# Side-chain changes in a minibinder against ImmR

## The site

The site on ImmR, a bacterial helix-turn-helix transcriptional regulator, posed a mixed chemical problem. Its hydrophobic patches lay among acidic and basic side chains and exposed loop backbone, so a binder had to cover nonpolar surface while supplying partners for nearby polar groups.

Target sequence: MDIGKRIRKLREKRGIEQLELAKALHIPQSKMNKIESGYQKRIEPDLLVELSKVLNVTVDYLVGSSNEANISKVEDINYFKNKIAEEFPDIDLMFKDMESLNAEDMKEIYEYIKFKKSQKK

Starting binder, 89 residues in three helices: SDEDVQLVIEIIEMLIRKIRRKAAAAKGKDEYVKVLVQGKMVVHSFAEKLEELMEQHRNGPMFQKLKDAYDQTMALKGEIKEMLAEIPQ

A model of the two together, with the target as the first chain:
Amino acid sequence: MDIGKRIRKLREKRGIEQLELAKALHIPQSKMNKIESGYQKRIEPDLLVELSKVLNVTVDYLVGSSNEANISKVEDINYFKNKIAEEFPDIDLMFKDMESLNAEDMKEIYEYIKFKKSQKK
Amino acid sequence: SDEDVQLVIEIIEMLIRKIRRKAAAAKGKDEYVKVLVQGKMVVHSFAEKLEELMEQHRNGPMFQKLKDAYDQTMALKGEIKEMLAEIPQ
Repeated sequence: MDIGKRIRKLREKRGIEQLELAKALHIPQSKMNKIESGYQKRIEPDLLVELSKVLNVTVDYLVGSSNEANISKVEDINYFKNKIAEEFPDIDLMFKDMESLNAEDMKEIYEYIKFKKSQKK
Repeated sequence: SDEDVQLVIEIIEMLIRKIRRKAAAAKGKDEYVKVLVQGKMVVHSFAEKLEELMEQHRNGPMFQKLKDAYDQTMALKGEIKEMLAEIPQ
């Protein structure tokens, strides 16, 4: 899949407008549009890194080297996601699609669930 | 279960408050824009999840609580959209 098409599809899935993404990247919307449409086929490495950070995905996913959209390389995020999945599977189903959450958020979610569930005993 | 749905609502509300705090604490335009864009992506995900839960619980006792959380989430999403629109390119 074309990298610009992948970026557009992911941005739309995340619910943000092309202009909003362009503002976060400090580029004109016209440049963002040229990238997403495939008119500009080369993306500067620094811009690609910033795209991955803003959209909360790996560079490997953006370039099509991985089908995994998650930041799976960040052990802290995966650790707390796995703990929720193991200990609270019903709640995990409610959060599995929230790829925009960072490691601090996931830790806070896990600790809150654990605290509330421990009070039921 | 109703308890698990209530817990999810509390978590969403907690994270919404965090987004508002981060936006208020942002130092400079670049940080502010990034906080708002990332916050909007999170709020968008919450809205989609709440729509799913509302459908699953349409005739249940948790529907109104889910609806209230959804309305709050959509209000923040709209606020963020307007805040981003006010920031010049």

All structures were predicted, and every effect described here came from a computed assessment of the modelled interface rather than from measurement. Each candidate was made from the best design so far, the incumbent, and compared with it. All changes were to binder residues.

## Helix 2 at the target's Met98–Ser100 loop

The first candidate carried Ser45Glu in helix 2, where the serine had only grazed target Met98. Predicted affinity rose, and the candidate became the incumbent. Glu45 lay against target Met98, Glu99 and Ser100, hydrogen-bonded to the backbone of the latter two and to the Ser100 side chain, and formed a salt bridge with target Arg14. A carboxylate accepts hydrogen bonds well, and this one probably satisfied loop donors that serine had left unused.

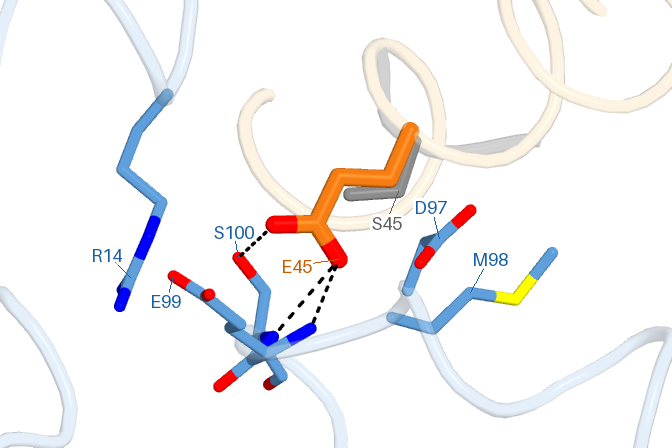
Ser45Glu beside target Arg14 and Met98–Ser100, with the old side chain in gray, the new one in orange and target residues in blue. Only one of the repeated predictions is pictured each time, with dashes for its possible hydrogen bonds; the discussion ignores those that don't recur across predictions.

Glu45Lys reversed the charge of the residue that now linked that loop to target Arg14. Computed binding went down sharply. Lysine kept only the contact with target Met98, probably because its ammonium group could not accept the loop's hydrogen bonds and would be repelled by the arginine.

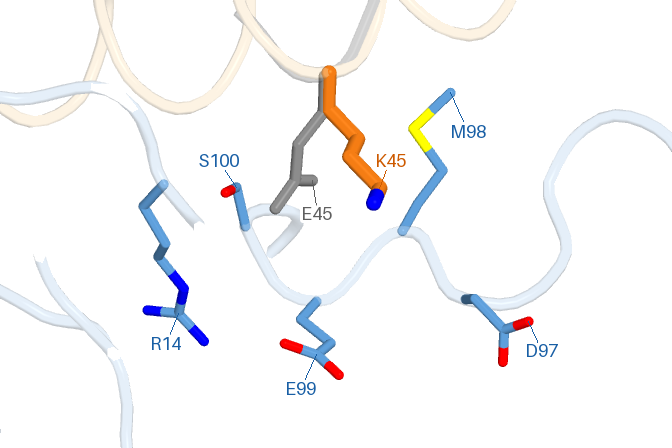
Glu45Lys with target Arg14 and Asp97–Ser100.

## Helix 1 and outlying contacts

Asp2Asn removed a charge at the start of helix 1, from a residue with no persistent target contact. Predicted affinity was essentially unchanged, and the change was not kept. The asparagine also stayed clear of the target.

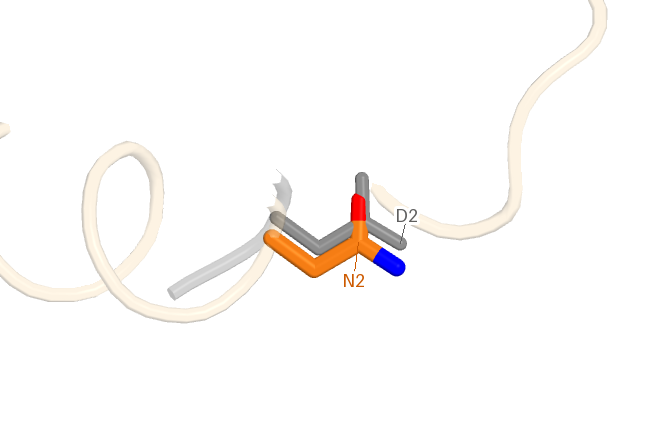
Asp2Asn, with no target residue near enough to be drawn.

Lys18Leu + His44Glu + Gln89Trp altered three separate regions. Lys18 in helix 1 had formed salt bridges with target Glu104, Asp105 and Glu108. His44 in helix 2 had hydrogen-bonded to the backbone of target Lys13 and rested on Arg14 and Gly15, while the terminal Gln89 had bonded to the backbone of target Ile27. The combination was predicted to bind far worse. Leu18 and Glu44 hardly reached the target, and binder Lys81 lost its salt bridge with target Glu17. Trp89 spread over target Leu19, Ala22, Lys23, Ile27 and Pro28. The lost polar contacts probably outweighed this new packing, although no single change could be blamed.

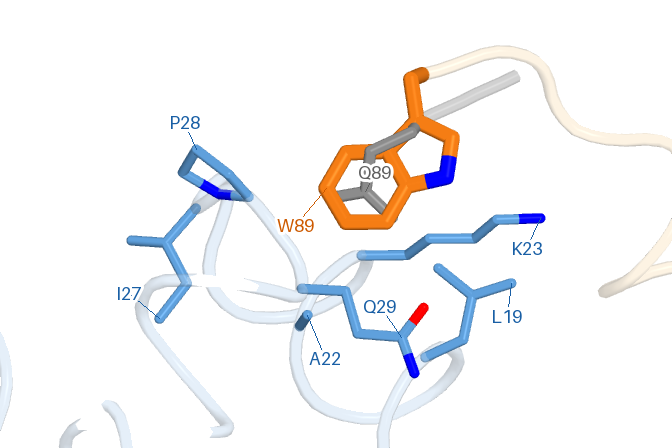
Gln89Trp with target Leu19, Ala22, Lys23 and Ile27–Gln29.

Lys18Arg placed a different base against the acidic cluster of target Glu104, Asp105 and Glu108. Computed binding held level, and lysine was retained. Arginine preserved the salt bridges to all three acids, suggesting that either positive side chain could serve.

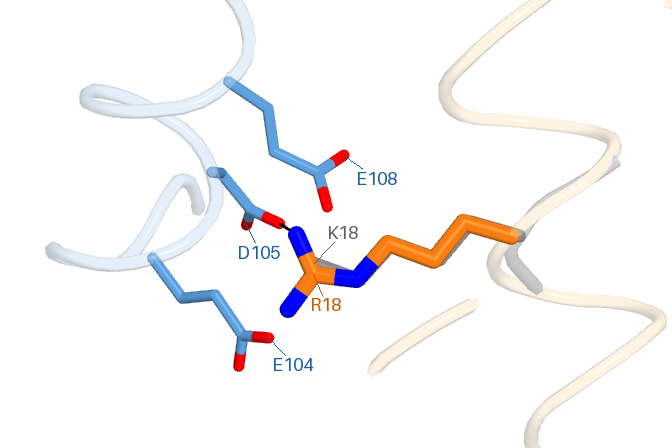
Lys18Arg facing target Glu104, Asp105 and Glu108.

In the next candidate, Ile11Val + Val33Ile + Ala85Asn, each helix carried a change. Ile11 had nestled among target Phe95, Ile109, Tyr112 and Ile113, Val33 had touched target Lys23 and Ala24, and Ala85 had skimmed Lys23. Predicted affinity barely moved, so the incumbent stayed. Val11 no longer reached target Ile113, and binder Leu7 lost contact with target Tyr112, while the other two positions kept their partners. The hydrophobic patch appeared to tolerate slightly less packing, at least in this combination.

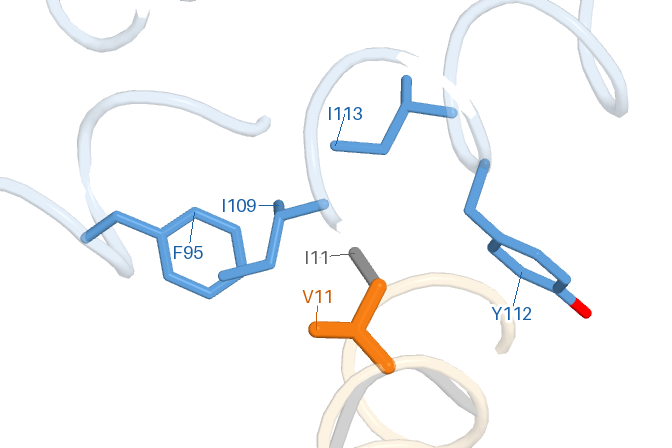
Ile11Val among target Phe95, Ile109, Tyr112 and Ile113.

## Helices 2 and 3 along the target's Ile16–Ile27 stretch

Val37Ala shortened a helix 2 side chain that had sat against target Ile16, Glu20 and Ala24. This was predicted to impair binding. Alanine only brushed Ile16 and Ala24, which suggested that valine's branched side chain was needed to fill the space between the helices.

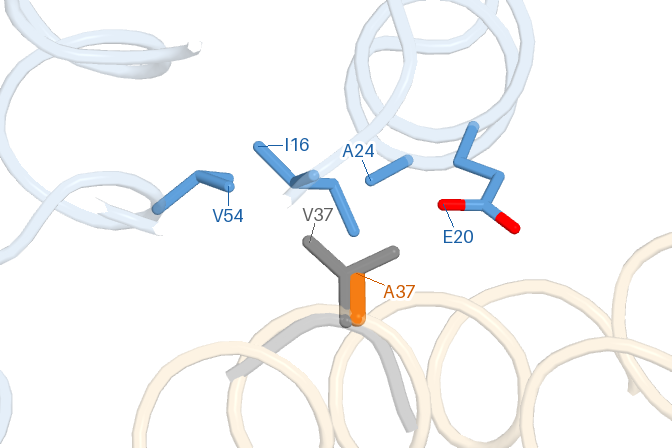
Val37Ala with target Ile16, Glu20, Ala24 and Val54.

Phe46Tyr + Leu84Ile + Gln89Asn combined three conservative changes. Phe46 in helix 2 had contacted target Met98, Leu84 in helix 3 had lain on target Glu20 with a backbone hydrogen bond to Lys23, and Gln89 had bonded to the target Ile27 backbone. Predicted affinity was lower. Tyr46 and Ile84 kept those contacts, but the shorter Asn89 lost its hydrogen bond, and binder Val42 left target Leu101. Either loss may have contributed, but the three changes were not tested separately.

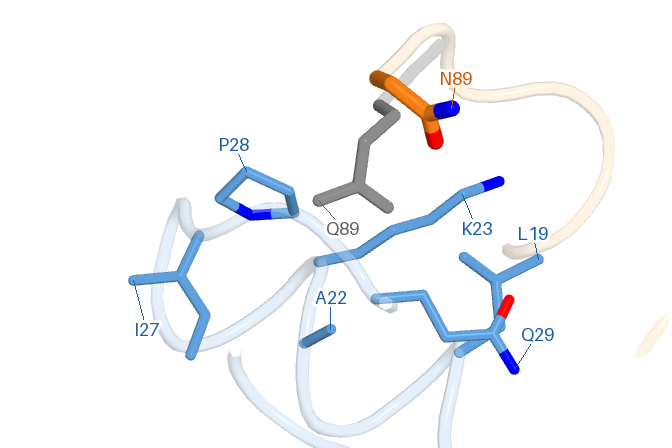
Gln89Asn near target Leu19, Ala22, Lys23 and Ile27–Gln29.

Lys22Glu + Val33Ala + Ile80Val followed. Neither Lys22 in helix 1 nor Ile80 in helix 3 had made a lasting target contact, whereas Val33 had met target Lys23 and Ala24. Computed binding went up, and all three changes passed into the new incumbent. Ala33 kept both partners, and Glu22 and Val80 remained off the interface. Binder Asp30 gained a backbone hydrogen bond to target His26, binder Ile87 settled against target Lys23, and binder Lys34 lost a salt bridge with target Glu50. Slightly closer seating was possible, but the contacts did not clearly explain the gain.

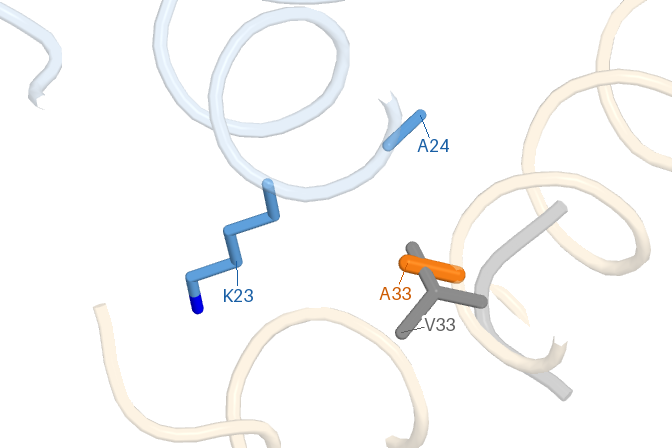
Val33Ala beside target Lys23 and Ala24.

## Polar and packing contacts across the three helices

Glu3His replaced a helix 1 acid that had paired with target Lys120. No appreciable difference in affinity was predicted, and glutamate stayed. Histidine touched the lysine without forming a salt bridge, so this peripheral ion pair probably contributed little.

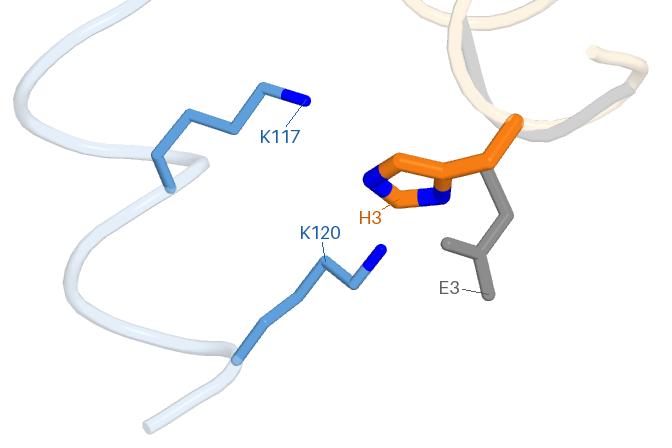
Glu3His near target Lys117 and Lys120.

Leu7Gln + Gln38Phe + Glu45Asp involved helices 1 and 2. Leu7 had packed among target Ile91, Tyr112, Ile113 and Lys116, Gln38 had hydrogen-bonded to the target Lys53 backbone, and Glu45 had joined the target loop to Arg14. Predicted affinity fell. Gln7 reached only Ile91, and Phe38 traded the hydrogen bond for packing against target Lys53 and Val54. Asp45 kept the loop hydrogen bonds but not the salt bridge. Binder Asp4 and Met41 also lost contact with target Lys117 and Leu55, respectively. A polar amide at position 7 plausibly suited the hydrophobic patch poorly, though its effect was not isolated.

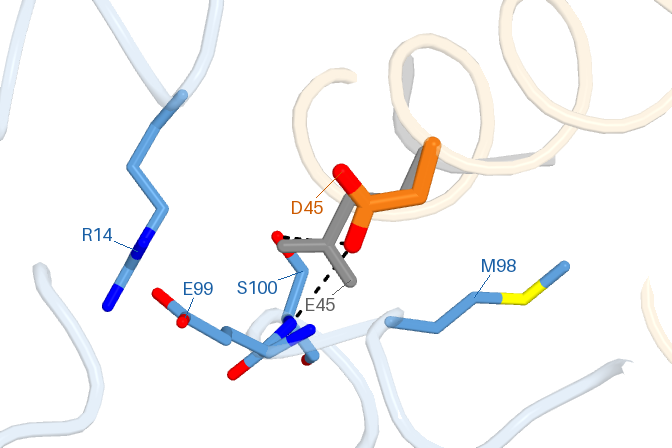
Glu45Asp, one of this candidate's changes, with target Arg14 and Met98–Ser100.

Leu84Phe enlarged the helix 3 residue that had rested on target Glu20 and bonded through its backbone to target Lys23. The candidate was predicted to bind worse. Phenylalanine still touched Glu20, but the backbone bond disappeared, as did that between binder Gln89 and target Ile27. The bulkier ring may have displaced the binder's C-terminal end.

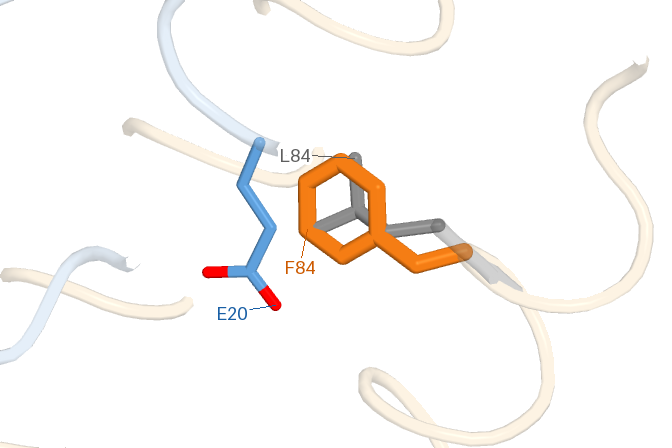
Leu84Phe against target Glu20.

Glu45Asp was then tested alone, shortening the acid that had engaged both the target loop and Arg14. Computed binding stayed about the same, and glutamate was retained. Aspartate again lacked the salt bridge but kept the hydrogen bonds to target Glu99 and Ser100, while binder Met41 gained a backbone bond to Ser100. The loop bonds therefore seemed to matter more than the ion pair. The result also pointed to Leu7Gln, Gln38Phe or both as the source of the earlier decline.

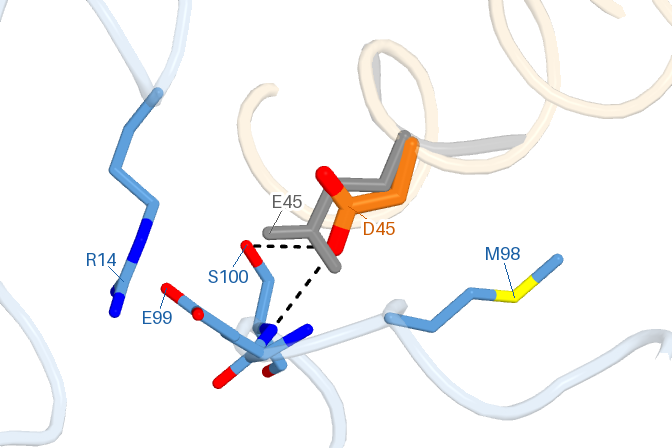
Glu45Asp as a single change, beside target Arg14 and Met98–Ser100.

## The target-facing sides of helices 1 and 2

Met14Trp introduced a large ring in helix 1, where methionine had touched target Glu108 and Tyr112. Predicted affinity was comparable, and the change was set aside. Tryptophan contacted only Glu108, and the salt bridges from binder Glu10 and Lys18 to target Lys116 and Glu104, respectively, were lost. Binder Leu15 shifted from target Ile109 to Leu101, and binder Phe46 gained target Phe95. These gains and losses may have cancelled.

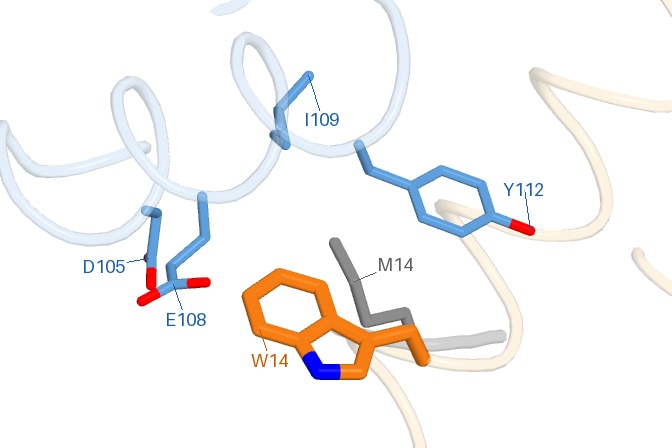
Met14Trp with target Asp105, Glu108, Ile109 and Tyr112.

Leu7Phe + Gln38Glu + His44Asp changed the leucine on the patch around target Ile91, Tyr112 and Ile113, together with the residues that had bonded to the backbones of target Lys53 and Lys13. A large drop in affinity was predicted. Phe7 touched target Ile91, Lys116 and Lys117 but missed Tyr112 and Ile113, and binder Asp4 and Glu10 lost their salt bridges to those lysines. Glu38 and Asp44 made only glancing contact, perhaps because carboxylates cannot donate hydrogen bonds to backbone carbonyls. The share of each change remained unknown.

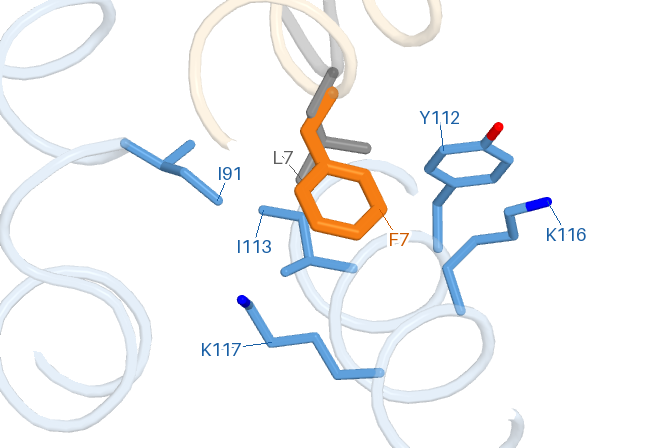
Leu7Phe among target Ile91, Tyr112, Ile113, Lys116 and Lys117.

Lys18Leu + Val37Ser + Lys49Val affected the lysine at the target's acidic cluster, the valine against target Ile16, Glu20, Ala24 and Val54, and a helix 2 lysine lying across target Met94 and Met98. Computed binding went down steeply. The binder shifted on the target, Leu18 formed no salt bridges, Ser37 made no stable contact, and Val49 kept only Met98. Losing charge pairing and packing together was a likely cause, consistent with the other candidates carrying Lys18Leu or a smaller residue at position 37.

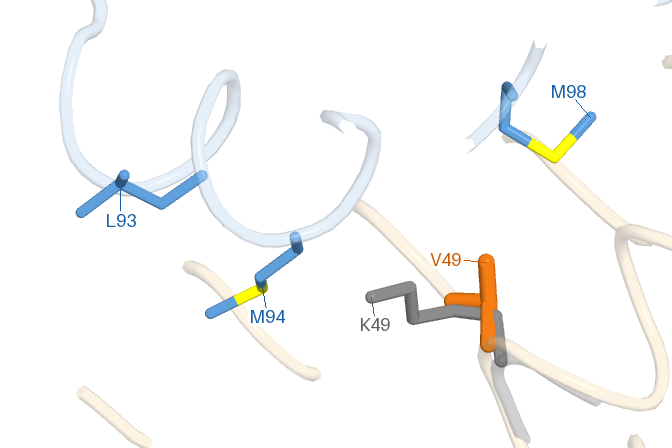
Lys49Val with target Leu93, Met94 and Met98.

## The resulting design

The best design carried Lys22Glu + Val33Ala + Ser45Glu + Ile80Val. Its interface was modelled with confidence, and its predicted affinity was far higher than that of the starting binder.

Final sequence: SDEDVQLVIEIIEMLIRKIRREAAAAKGKDEYAKVLVQGKMVVHEFAEKLEELMEQHRNGPMFQKLKDAYDQTMALKGEVKEMLAEIPQ

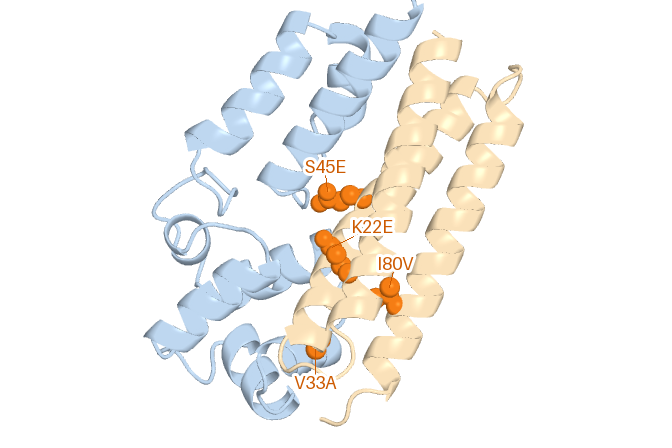
The final complex, with the target in pale blue, the binder in pale orange and side chains that differ from the start as orange spheres.

## What the predictions favored at this site

Single changes gave the clearest guidance. The predictions favored a carboxylate at binder position 45, either glutamate or aspartate, to accept hydrogen bonds from target Glu99 and Ser100, and strongly disfavored lysine there. They preferred valine to alanine at position 37, against target Ile16 and Ala24, and leucine to phenylalanine at position 84, beside target Glu20. Lysine and arginine served equally at position 18, facing target Glu104, Asp105 and Glu108.

Combined changes gave more tentative support for aliphatic residues at binder positions 7 and 11, on the patch around target Ile113, and for Gln38, His44 and Gln89 as partners for the target backbone. Leucine at 18, glutamine or phenylalanine at 7, and acids at 38 or 44 appeared only in candidates predicted to bind worse. Positions 2, 3 and 14 tolerated the changes tried, and Glu22, Ala33 and Val80 were favored only as a set. Overall, the predictions favored modestly sized nonpolar side chains and well-placed polar partners, and argued against giving up either for bulk.